The surface that the binder covered on its target, a RING-type domain-containing protein from the zebra mussel Dreissena polymorpha, was almost entirely helical. It offered a run of hydrophobic side chains, bordered by charged and polar ones and interrupted by a short loop.

Target sequence: MTKEGREVCTKMVSCIQKAPSYQREASEHLVNDQERYFNEEWSKRERLLKEQHELETERIISQLQFEKEQALDLQRRKLIEEKEEAIRALKTCTICCDEEKNSSLTRCGHTFCENCCLMMFDGDCAMCRADVTGWVRMLLTN

Starting sequence of the 65-residue minibinder: SNETPAEKRARLRREIARLLAILDDLFDQAARVPDDSPESNRLAHQILSYGFQALAAMRELAATP

Computed backbone of the complex, before any changes:
Amino acid sequence: MTKEGREVCTKMVSCIQKAPSYQREASEHLVNDQERYFNEEWSKRERLLKEQHELETERIISQLQFEKEQALDLQRRKLIEEKEEAIRALKTCTICCDEEKNSSLTRCGHTFCENCCLMMFDGDCAMCRADVTGWVRMLLTN
Amino acid sequence: SNETPAEKRARLRREIARLLAILDDLFDQAARVPDDSPESNRLAHQILSYGFQALAAMRELAATP
Repeated sequence: MTKEGREVCTKMVSCIQKAPSYQREASEHLVNDQERYFNEEWSKRERLLKEQHELETERIISQLQFEKEQALDLQRRKLIEEKEEAIRALKTCTICCDEEKNSSLTRCGHTFCENCCLMMFDGDCAMCRADVTGWVRMLLTN
Repeated sequence: SNETPAEKRARLRREIARLLAILDDLFDQAARVPDDSPESNRLAHQILSYGFQALAAMRELAATP
């Protein structure tokens, strides 16, 4: 309605100015007062829409920043889990994939669980093919 | 007296539409007549009468909750 009110006022002034013998001075004053009212209402509407736009933009940016922080935290946790799994794999016997490496072959130094060392006894190391003549159980601290 | 705000807004919108249609016809007529003629003076009077009615209705619509 504000736009329509401004348009009506503009056209009314134009018509009054084309009819100078009409008592236009008082009429133009009244129409100019109405035009001022609708111009002020138009400006208020523009400010409100701009403020609404700015608030919505801030809301979207805040939401995107929150989502970014969540994604980075998830990625960080995932990398920590992968590191911990890799460390566990380094500590796990490569033969049985079940028991912890707790024994070292005396000749080559490769490490396995005690049971796998026993199974390789009098044979050769699964990693380097050196003769397996014995093993020692290790004391490990993490 | 029994009119809800929504009914009042609807009534005012219909009245404004009617008045704007009348004004558009009057503006078209005014564009076709010679400046500073008896017809131009009569049209200016009619335009002011209907124009203030439309502007008042628009202000009342804006003031309706």

The binder met this surface with two helices and their connecting loop, with helix 2 making most of the contacts. Each step below tested substitutions against the parent sequence, the best design at that point. All structures and outcomes reflect a model's view of the interface, not laboratory measurements.

## Step 1: Ala44→Leu

Ala44, in binder helix 2, only grazed target Cys15 and Ala19. Introducing Ala44→Leu raised the predicted affinity, and the variant became the parent sequence. Leucine packed against both residues and target Ile16, probably filling a hydrophobic space that alanine was too short to occupy. Elsewhere, binder Asp24 gained a salt bridge to target Lys11.

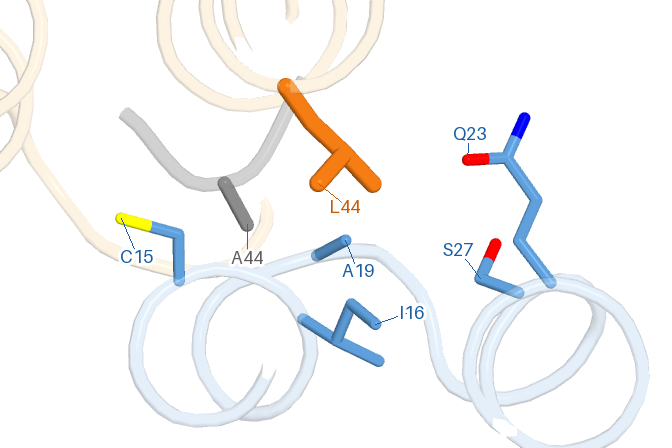
Ala44→Leu, with the old side chain gray, the new one orange, and target residues including Cys15, Ile16 and Ala19 blue. The close-ups each come from a single predicted structure, whose polar contacts are dashed; a bond that most other predictions lack is treated as absent in the text.

## Step 2: Phe52→Trp and Leu55→Ile

In helix 2, Phe52 lay against target Met12, Leu30, Val31 and Gln34, while binder Leu55 touched target Gly5, Cys9 and Phe38. For this variant, computed affinity declined. The binder could not be placed reliably. The larger ring or the β-branched isoleucine may have fitted poorly, but the pair did not reveal which.

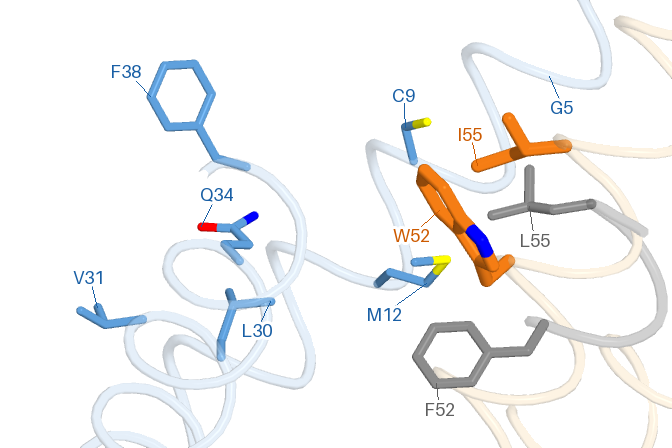
Phe52→Trp and Leu55→Ile near target Gly5, Met12, Leu30 and Phe38.

## Step 3: Arg59→Leu and Leu61→Ser

Near the end of helix 2, Arg59 rested on target Tyr37 and Phe38, and binder Leu61 on target Met1. On this prediction, the pair made binding stronger, and both were carried forward. Leu59 nestled among target Phe38, Glu41, Trp42 and Arg45, whereas binder Ser61 held no lasting contact. Leucine plausibly suited the aromatic rings better than arginine, although neither substitution was tested alone.

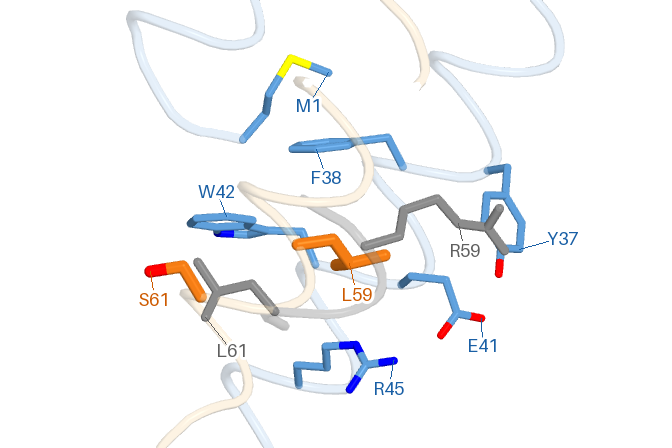
Arg59→Leu and Leu61→Ser with target Met1, Phe38, Trp42 and Arg45.

## Step 4: Arg13→Lys

Arg13, in helix 1, formed a salt bridge with target Glu4. With lysine there, predicted affinity was roughly retained, and the parent sequence stayed. Lys13 made no consistent target contact, suggesting that the bridge contributed little.

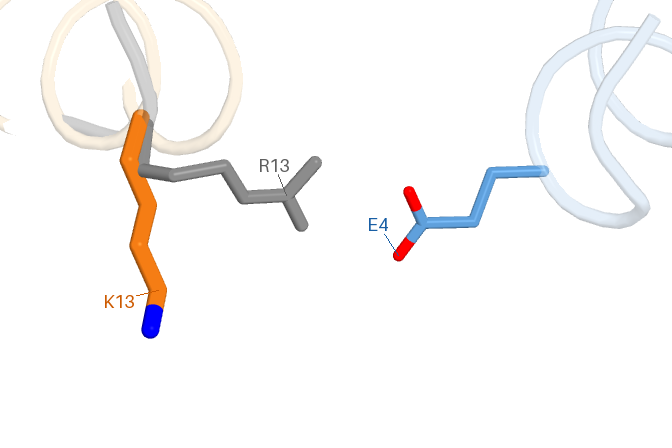
Arg13→Lys beside target Glu4.

## Step 5: Ser40→Glu

Ser40, early in helix 2, hydrogen-bonded to the backbone of target Lys18. With Ser40→Glu, the modelled complex seemed far more loosely bound, and no dependable arrangement emerged. Glutamate is longer, charged and unable to donate serine's hydrogen bond, so it probably could not sit so close to the target backbone.

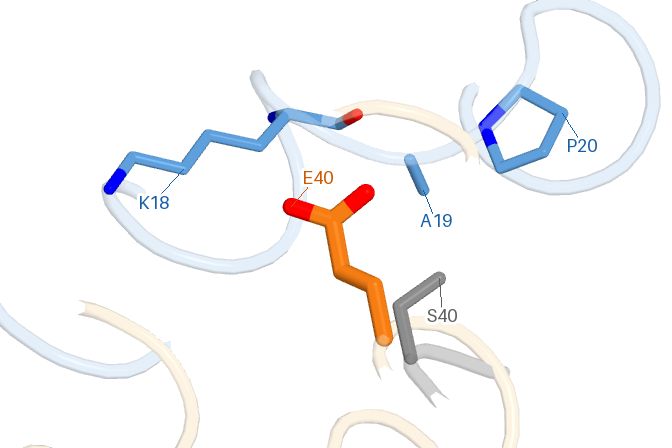
Ser40→Glu beside target Lys18, Ala19 and Pro20.

## Step 6: Leu59→Pro

Binder Leu59 sat among target Phe38, Glu41, Trp42 and Arg45. Introducing proline lowered the expected affinity. Pro59 still touched the first three, and its backbone hydrogen-bonded to target Arg45. The cost may have come from proline's shorter reach and its tendency to distort helices.

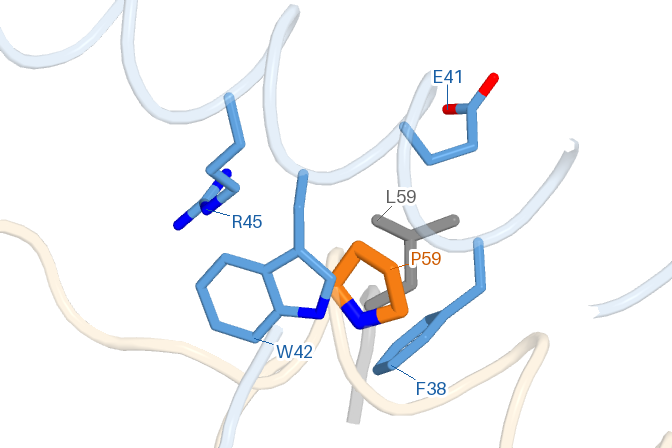
Leu59→Pro among target Phe38, Glu41, Trp42 and Arg45.

## Step 7: Asp35→Leu, Asp36→Asn, Leu55→Phe and Ala62→Gly

In the binder loop, Asp35 touched target Lys18, while Asp36 bonded to that lysine backbone to backbone and touched target Pro20. In helix 2, Leu55 met target Gly5, Cys9 and Phe38, and binder Ala62 met target Trp42. For this variant, predicted affinity declined. Binder Phe55 reached more target residues, but Asn36 lost the backbone bond and Gly62 lost the tryptophan packing. Those losses may have mattered, or phenylalanine may have crowded its site.

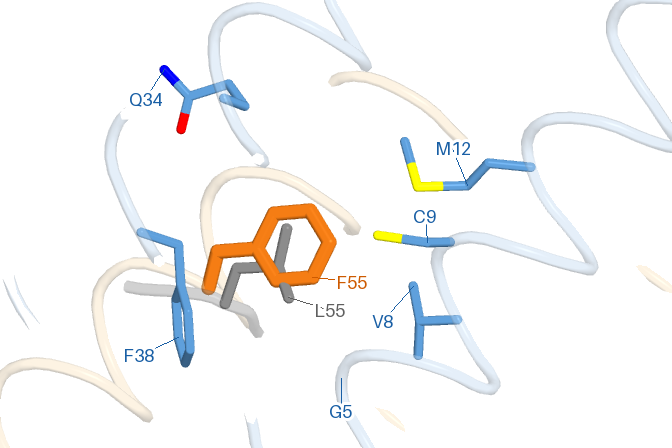
Leu55→Phe among target Gly5, Val8, Cys9, Met12, Gln34 and Phe38.

## Step 8: Phe52→Leu

Binder Phe52 spanned target Met12, Leu30, Val31 and Gln34. On this prediction, leucine made binding weaker. It reached only target Leu30 and Gln34, and binder Leu48 also lost touch with target Met12. The broad phenyl ring seemed better able to bridge the helices on either side of the target loop.

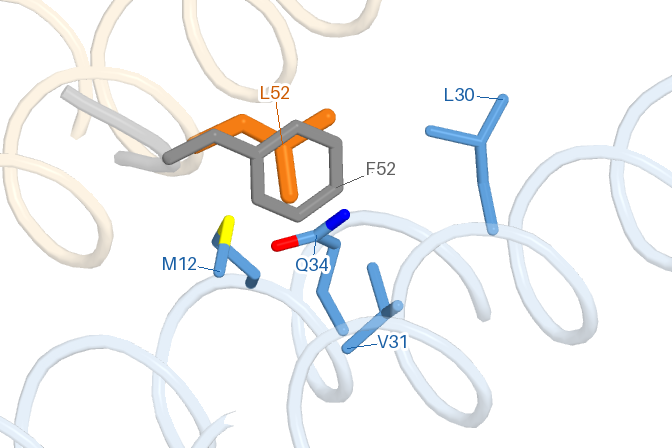
Phe52→Leu with target Met12, Leu30, Val31 and Gln34.

## Step 9: Ile47→Glu and Leu48→Phe

Midway along helix 2, both original residues packed against target Met12, and Ile47 also met target Cys15. Computed affinity was greatly diminished versus the parent sequence, with no trustworthy placement of the binder. Burying a charge on this hydrophobic patch was a likely cause, though the added ring could have contributed.

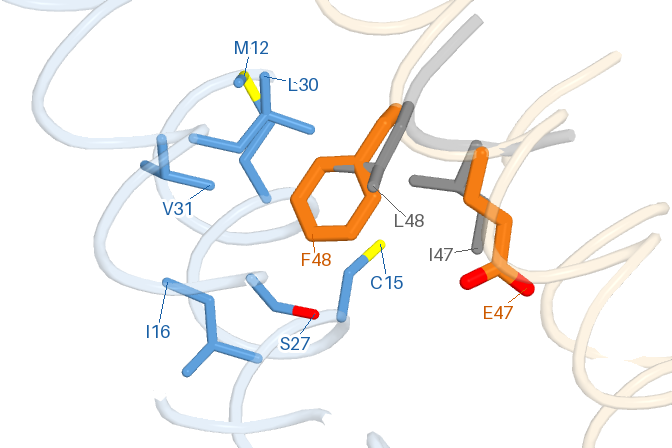
Ile47→Glu and Leu48→Phe near target Met12, Cys15 and Ile16.

## Step 10: Leu55→His

Binder Leu55 made packing contacts with target Gly5, Cys9 and Phe38. With Leu55→His, the modelled complex seemed more tightly bound, and histidine entered the parent sequence. It lay against target Val8 and Phe38 and hydrogen-bonded to target Gln34 and the Gly5 backbone. This partly polar site apparently rewarded a ring that could both pack and form hydrogen bonds.

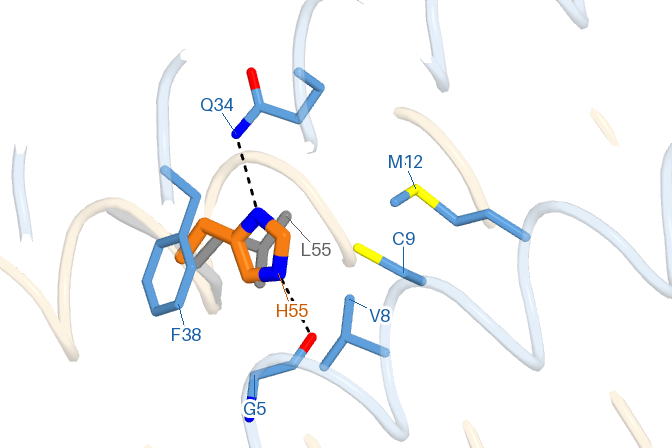
Leu55→His among target Gly5, Val8, Gln34 and Phe38.

## Step 11: Leu20→Ala, Ser40→Tyr, Leu44→Ala and Ala62→Ser

Leu20, in helix 1, touched target Glu4. In helix 2, Ser40 bonded to the target Lys18 backbone, Leu44 covered target Cys15, Ile16 and Ala19, and binder Ala62 touched target Trp42. Introducing all four substitutions sharply lowered the predicted affinity and left the binder's position uncertain. Earlier single changes made positions 40 and 44 reasonable suspects, without settling their share here.

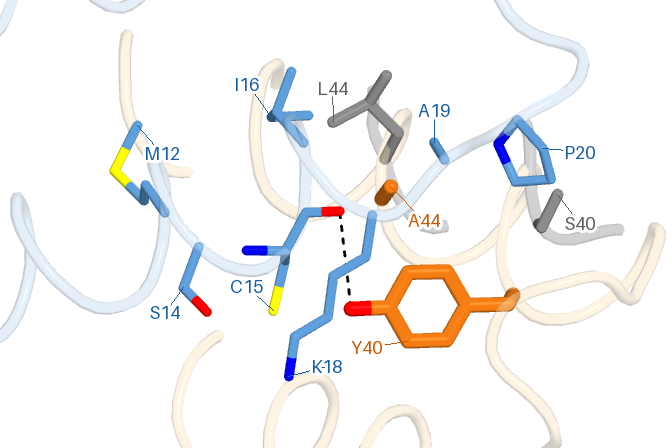
Ser40→Tyr and Leu44→Ala near target Cys15, Ile16, Lys18 and Ala19.

## Step 12: Phe27→Val and Asn41→His

Phe27, in helix 1, lay against target Lys11 and Ser14; Asn41, in helix 2, touched target Pro20 and Gln23. For this variant, expected affinity held about steady, and neither change was adopted. Val27 kept the lysine contact, His41 hydrogen-bonded to target Gln23, and the binder's Val33 backbone bonded to target Lys18. The new bonds may have merely offset lost packing.

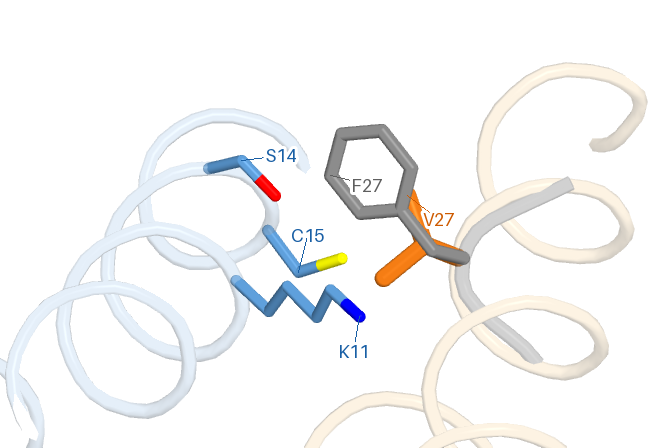
Phe27→Val beside target Lys11, Ser14 and Cys15.

## Step 13: Arg13→Tyr, Phe27→Glu, Leu59→Tyr and Ala62→Ser

In helix 1, Arg13 paired with target Glu4, and Phe27 touched target Lys11 and Ser14. In helix 2, Leu59 and Ala62 met the patch around target Trp42. On this prediction, the combination made binding weaker. Binder Glu27 gained a salt bridge to target Lys11, and binder Tyr59 and Ser62 hydrogen-bonded to target Arg45. However, the Glu4 bridge disappeared, as did packing of binder Phe52 on target Met12 and binder Met58 on target Phe38. The polar gains apparently did not compensate.

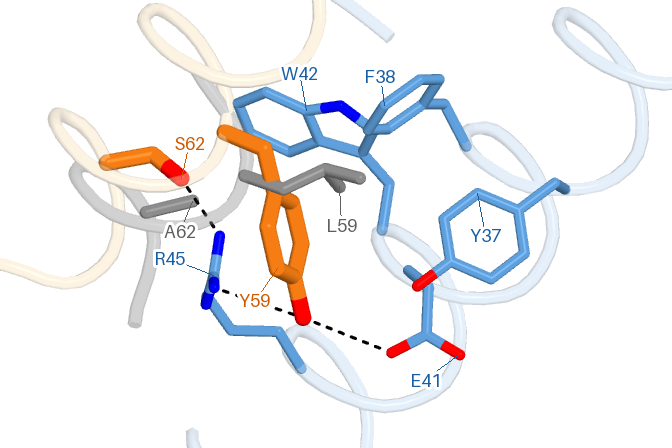
Leu59→Tyr and Ala62→Ser near target Phe38, Trp42 and Arg45.

## Step 14: Leu59→Tyr

Binder Leu59 packed among target Phe38, Glu41, Trp42 and Arg45, with a backbone hydrogen bond to the last. With tyrosine alone, predicted affinity was greatly diminished. Tyr59 lost both contacts with target Arg45, and distant binder Leu44 left target Ala19, hinting that the bulky ring shifted the binder. The other substitutions in step 13 may have softened this penalty.

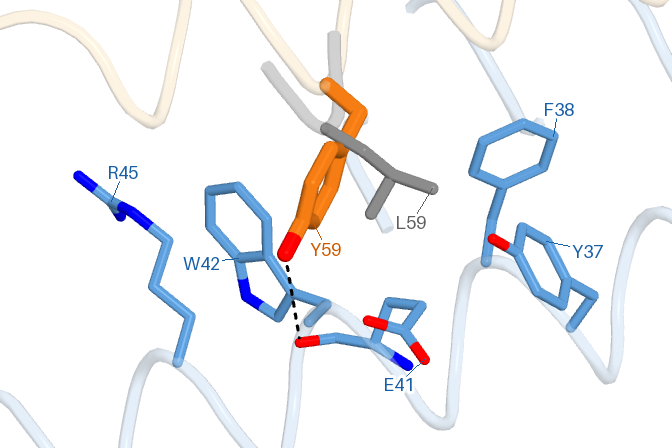
Leu59→Tyr among target Tyr37, Phe38, Glu41, Trp42 and Arg45.

## Step 15: Asn41→His

Binder Asn41 rested against target Pro20 and Gln23. With Asn41→His, the modelled complex seemed about as tightly bound, and the parent sequence stood. Histidine kept both contacts and added backbone and side-chain hydrogen bonds to target Gln23. These perhaps gained little because they replaced bonds to water.

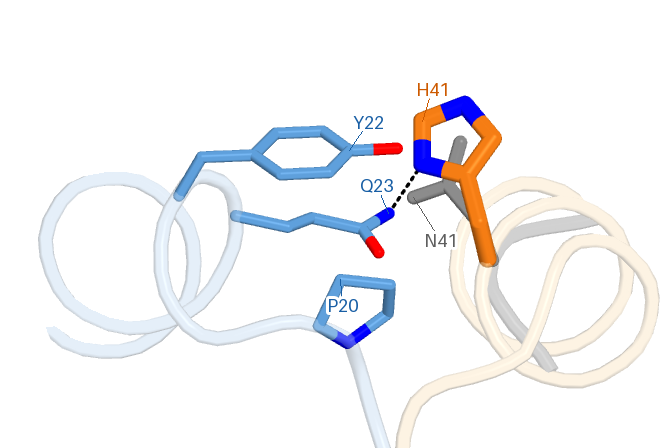
Asn41→His beside target Pro20, Tyr22 and Gln23.

## Step 16: Phe27→Val, Ala30→Asn, Asp35→Gln and Asn41→His

In helix 1, Phe27 touched target Lys11 and Ser14, while binder Ala30 just brushed target Cys15 and Lys18. Binder Asp35 also met that Lys18, and binder Asn41 met target Pro20 and Gln23. Introducing the four substitutions raised the predicted affinity, and all were carried forward.

Val27 and Asn30 packed against target Cys15, binder Gln35 bonded to the target Gln17 backbone, and binder His41 bonded to target Gln23. The backbones of binder Asn30, Ala31 and Val33 all hydrogen-bonded to target Lys18. Since the changes at 27 and 41 were neutral in step 12, the gain probably required Asn30, Gln35 or both, perhaps to settle the binder around that lysine.

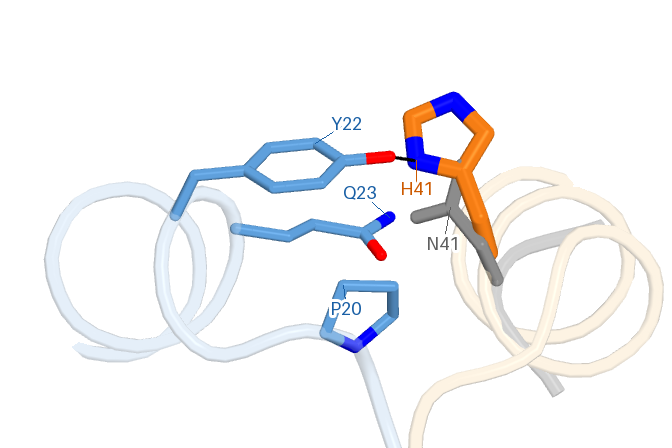
Asn41→His with target Pro20, Tyr22 and Gln23.

## Step 17: Gln35→Asp, His41→Gln, Leu44→Ala and Leu59→Met

Binder Gln35 and His41 hydrogen-bonded to target Gln17 and Gln23, respectively. Binder Leu44 covered target Cys15, Ile16, Ala19 and Gln23, and binder Leu59 occupied the aromatic patch. For this variant, computed affinity declined. Asp35 gained a salt bridge to target Lys18, but the hydrogen bonds from positions 35 and 41 vanished. Ala44 reached only target Cys15, and binder Met59 missed target Trp42 and Arg45. Thinner packing was a plausible cause, though no one change could be blamed.

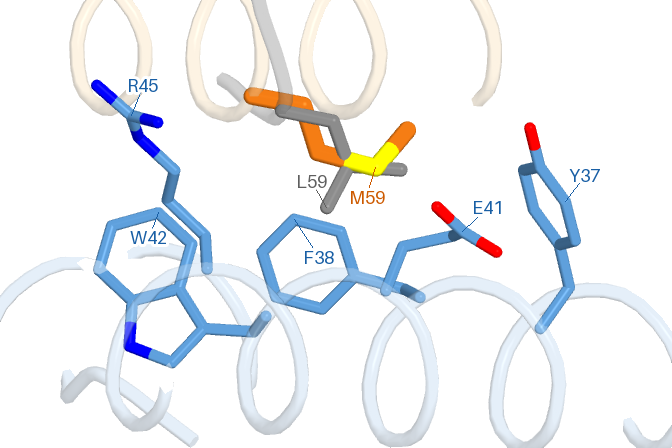
Leu59→Met among target Tyr37, Phe38, Glu41, Trp42 and Arg45.

## Step 18: Ile16→Glu, Asp24→Ser, Leu48→Glu and Phe52→Val

In binder helix 1, Ile16 skimmed target Glu4 and Asp24 paired with target Lys11. Binder Leu48 and Phe52 covered target Met12, the ring also reaching target Leu30 and Gln34. On this prediction, the set made binding far weaker, and no reliable complex was obtained. A charge in the hydrophobic center, a smaller residue at 52 and removal of the salt bridge could each have contributed.

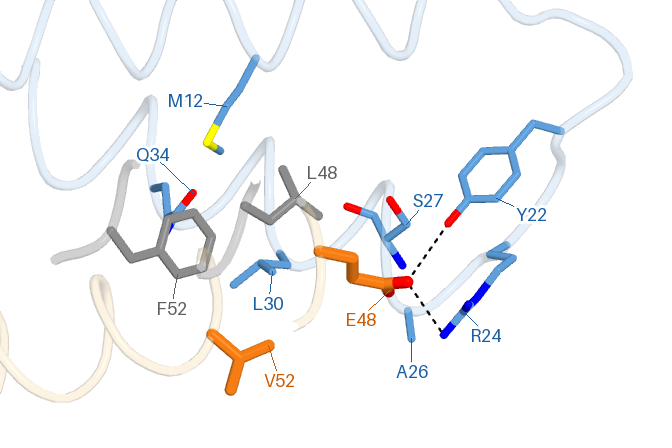
Leu48→Glu and Phe52→Val near target Met12, Tyr22, Leu30 and Gln34.

## Step 19: Asp24→Met, Asn30→Tyr, Ile47→Leu and Gly51→Tyr

Binder Asp24 paired with target Lys11, and binder Asn30 engaged target Cys15 and Lys18. In helix 2, Ile47 lay on target Met12 and Cys15, while binder Gly51 scarcely reached target Val8 and Met12. Expected affinity was greatly diminished versus the parent sequence. No binding geometry was certain enough to explain this, although tyrosine in place of glycine might have pushed the helices apart.

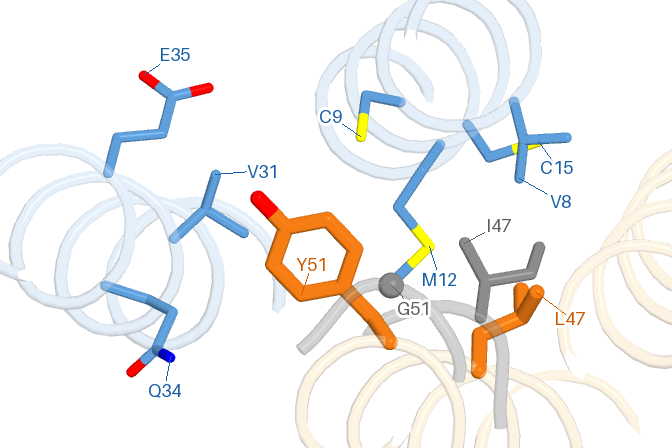
Gly51→Tyr and Ile47→Leu near target Val8, Met12, Cys15 and Gln34.

## The resulting design

The best design came from step 16 and was predicted to bind far better than the start, with a confidently modelled interface. It carried Phe27→Val, Ala30→Asn, Asp35→Gln, Asn41→His, Ala44→Leu, Leu55→His, Arg59→Leu and Leu61→Ser.

Final sequence: SNETPAEKRARLRREIARLLAILDDLVDQNARVPQDSPESHRLLHQILSYGFQAHAAMLESAATP

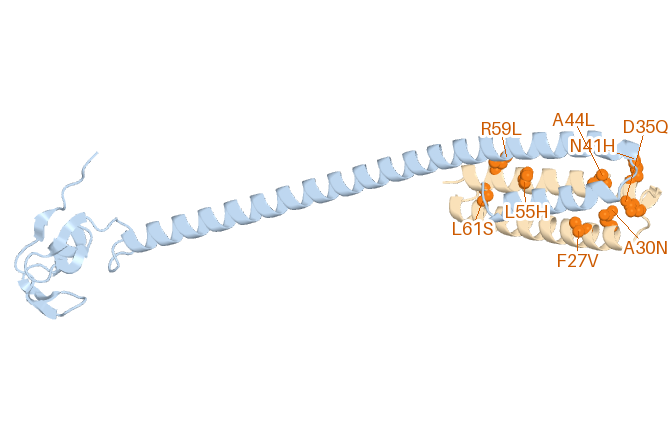
The whole final complex, with the target pale blue, the binder pale orange and side chains that differ from the start as orange spheres.

The predictions favored a hydrophobic stripe along binder helix 2: leucine at 44 against target Cys15, Ile16 and Ala19, phenylalanine at 52 across target Met12 and Leu30, and leucine at 59 beside target Phe38 and Trp42. Binder Ile47 and Leu48 completed the stripe, although neither was varied alone. Polar groups were favored where they met specific partners, with a small serine at 40 by the target Lys18 backbone and histidine at 55 between target Gly5 and Gln34. Binder Asn30 and Gln35 were favored as part of a group of changes that added hydrogen bonds around target Lys18.

The predictions disfavored glutamate at 40, the smaller leucine at 52, and proline or tyrosine at 59, as well as combinations that put charge at 47 or 48 or bulk at 51. Binder positions 13 and 41 tolerated modest changes, and extra salt bridges or hydrogen bonds at the rim did not appear to make up for lost hydrophobic packing.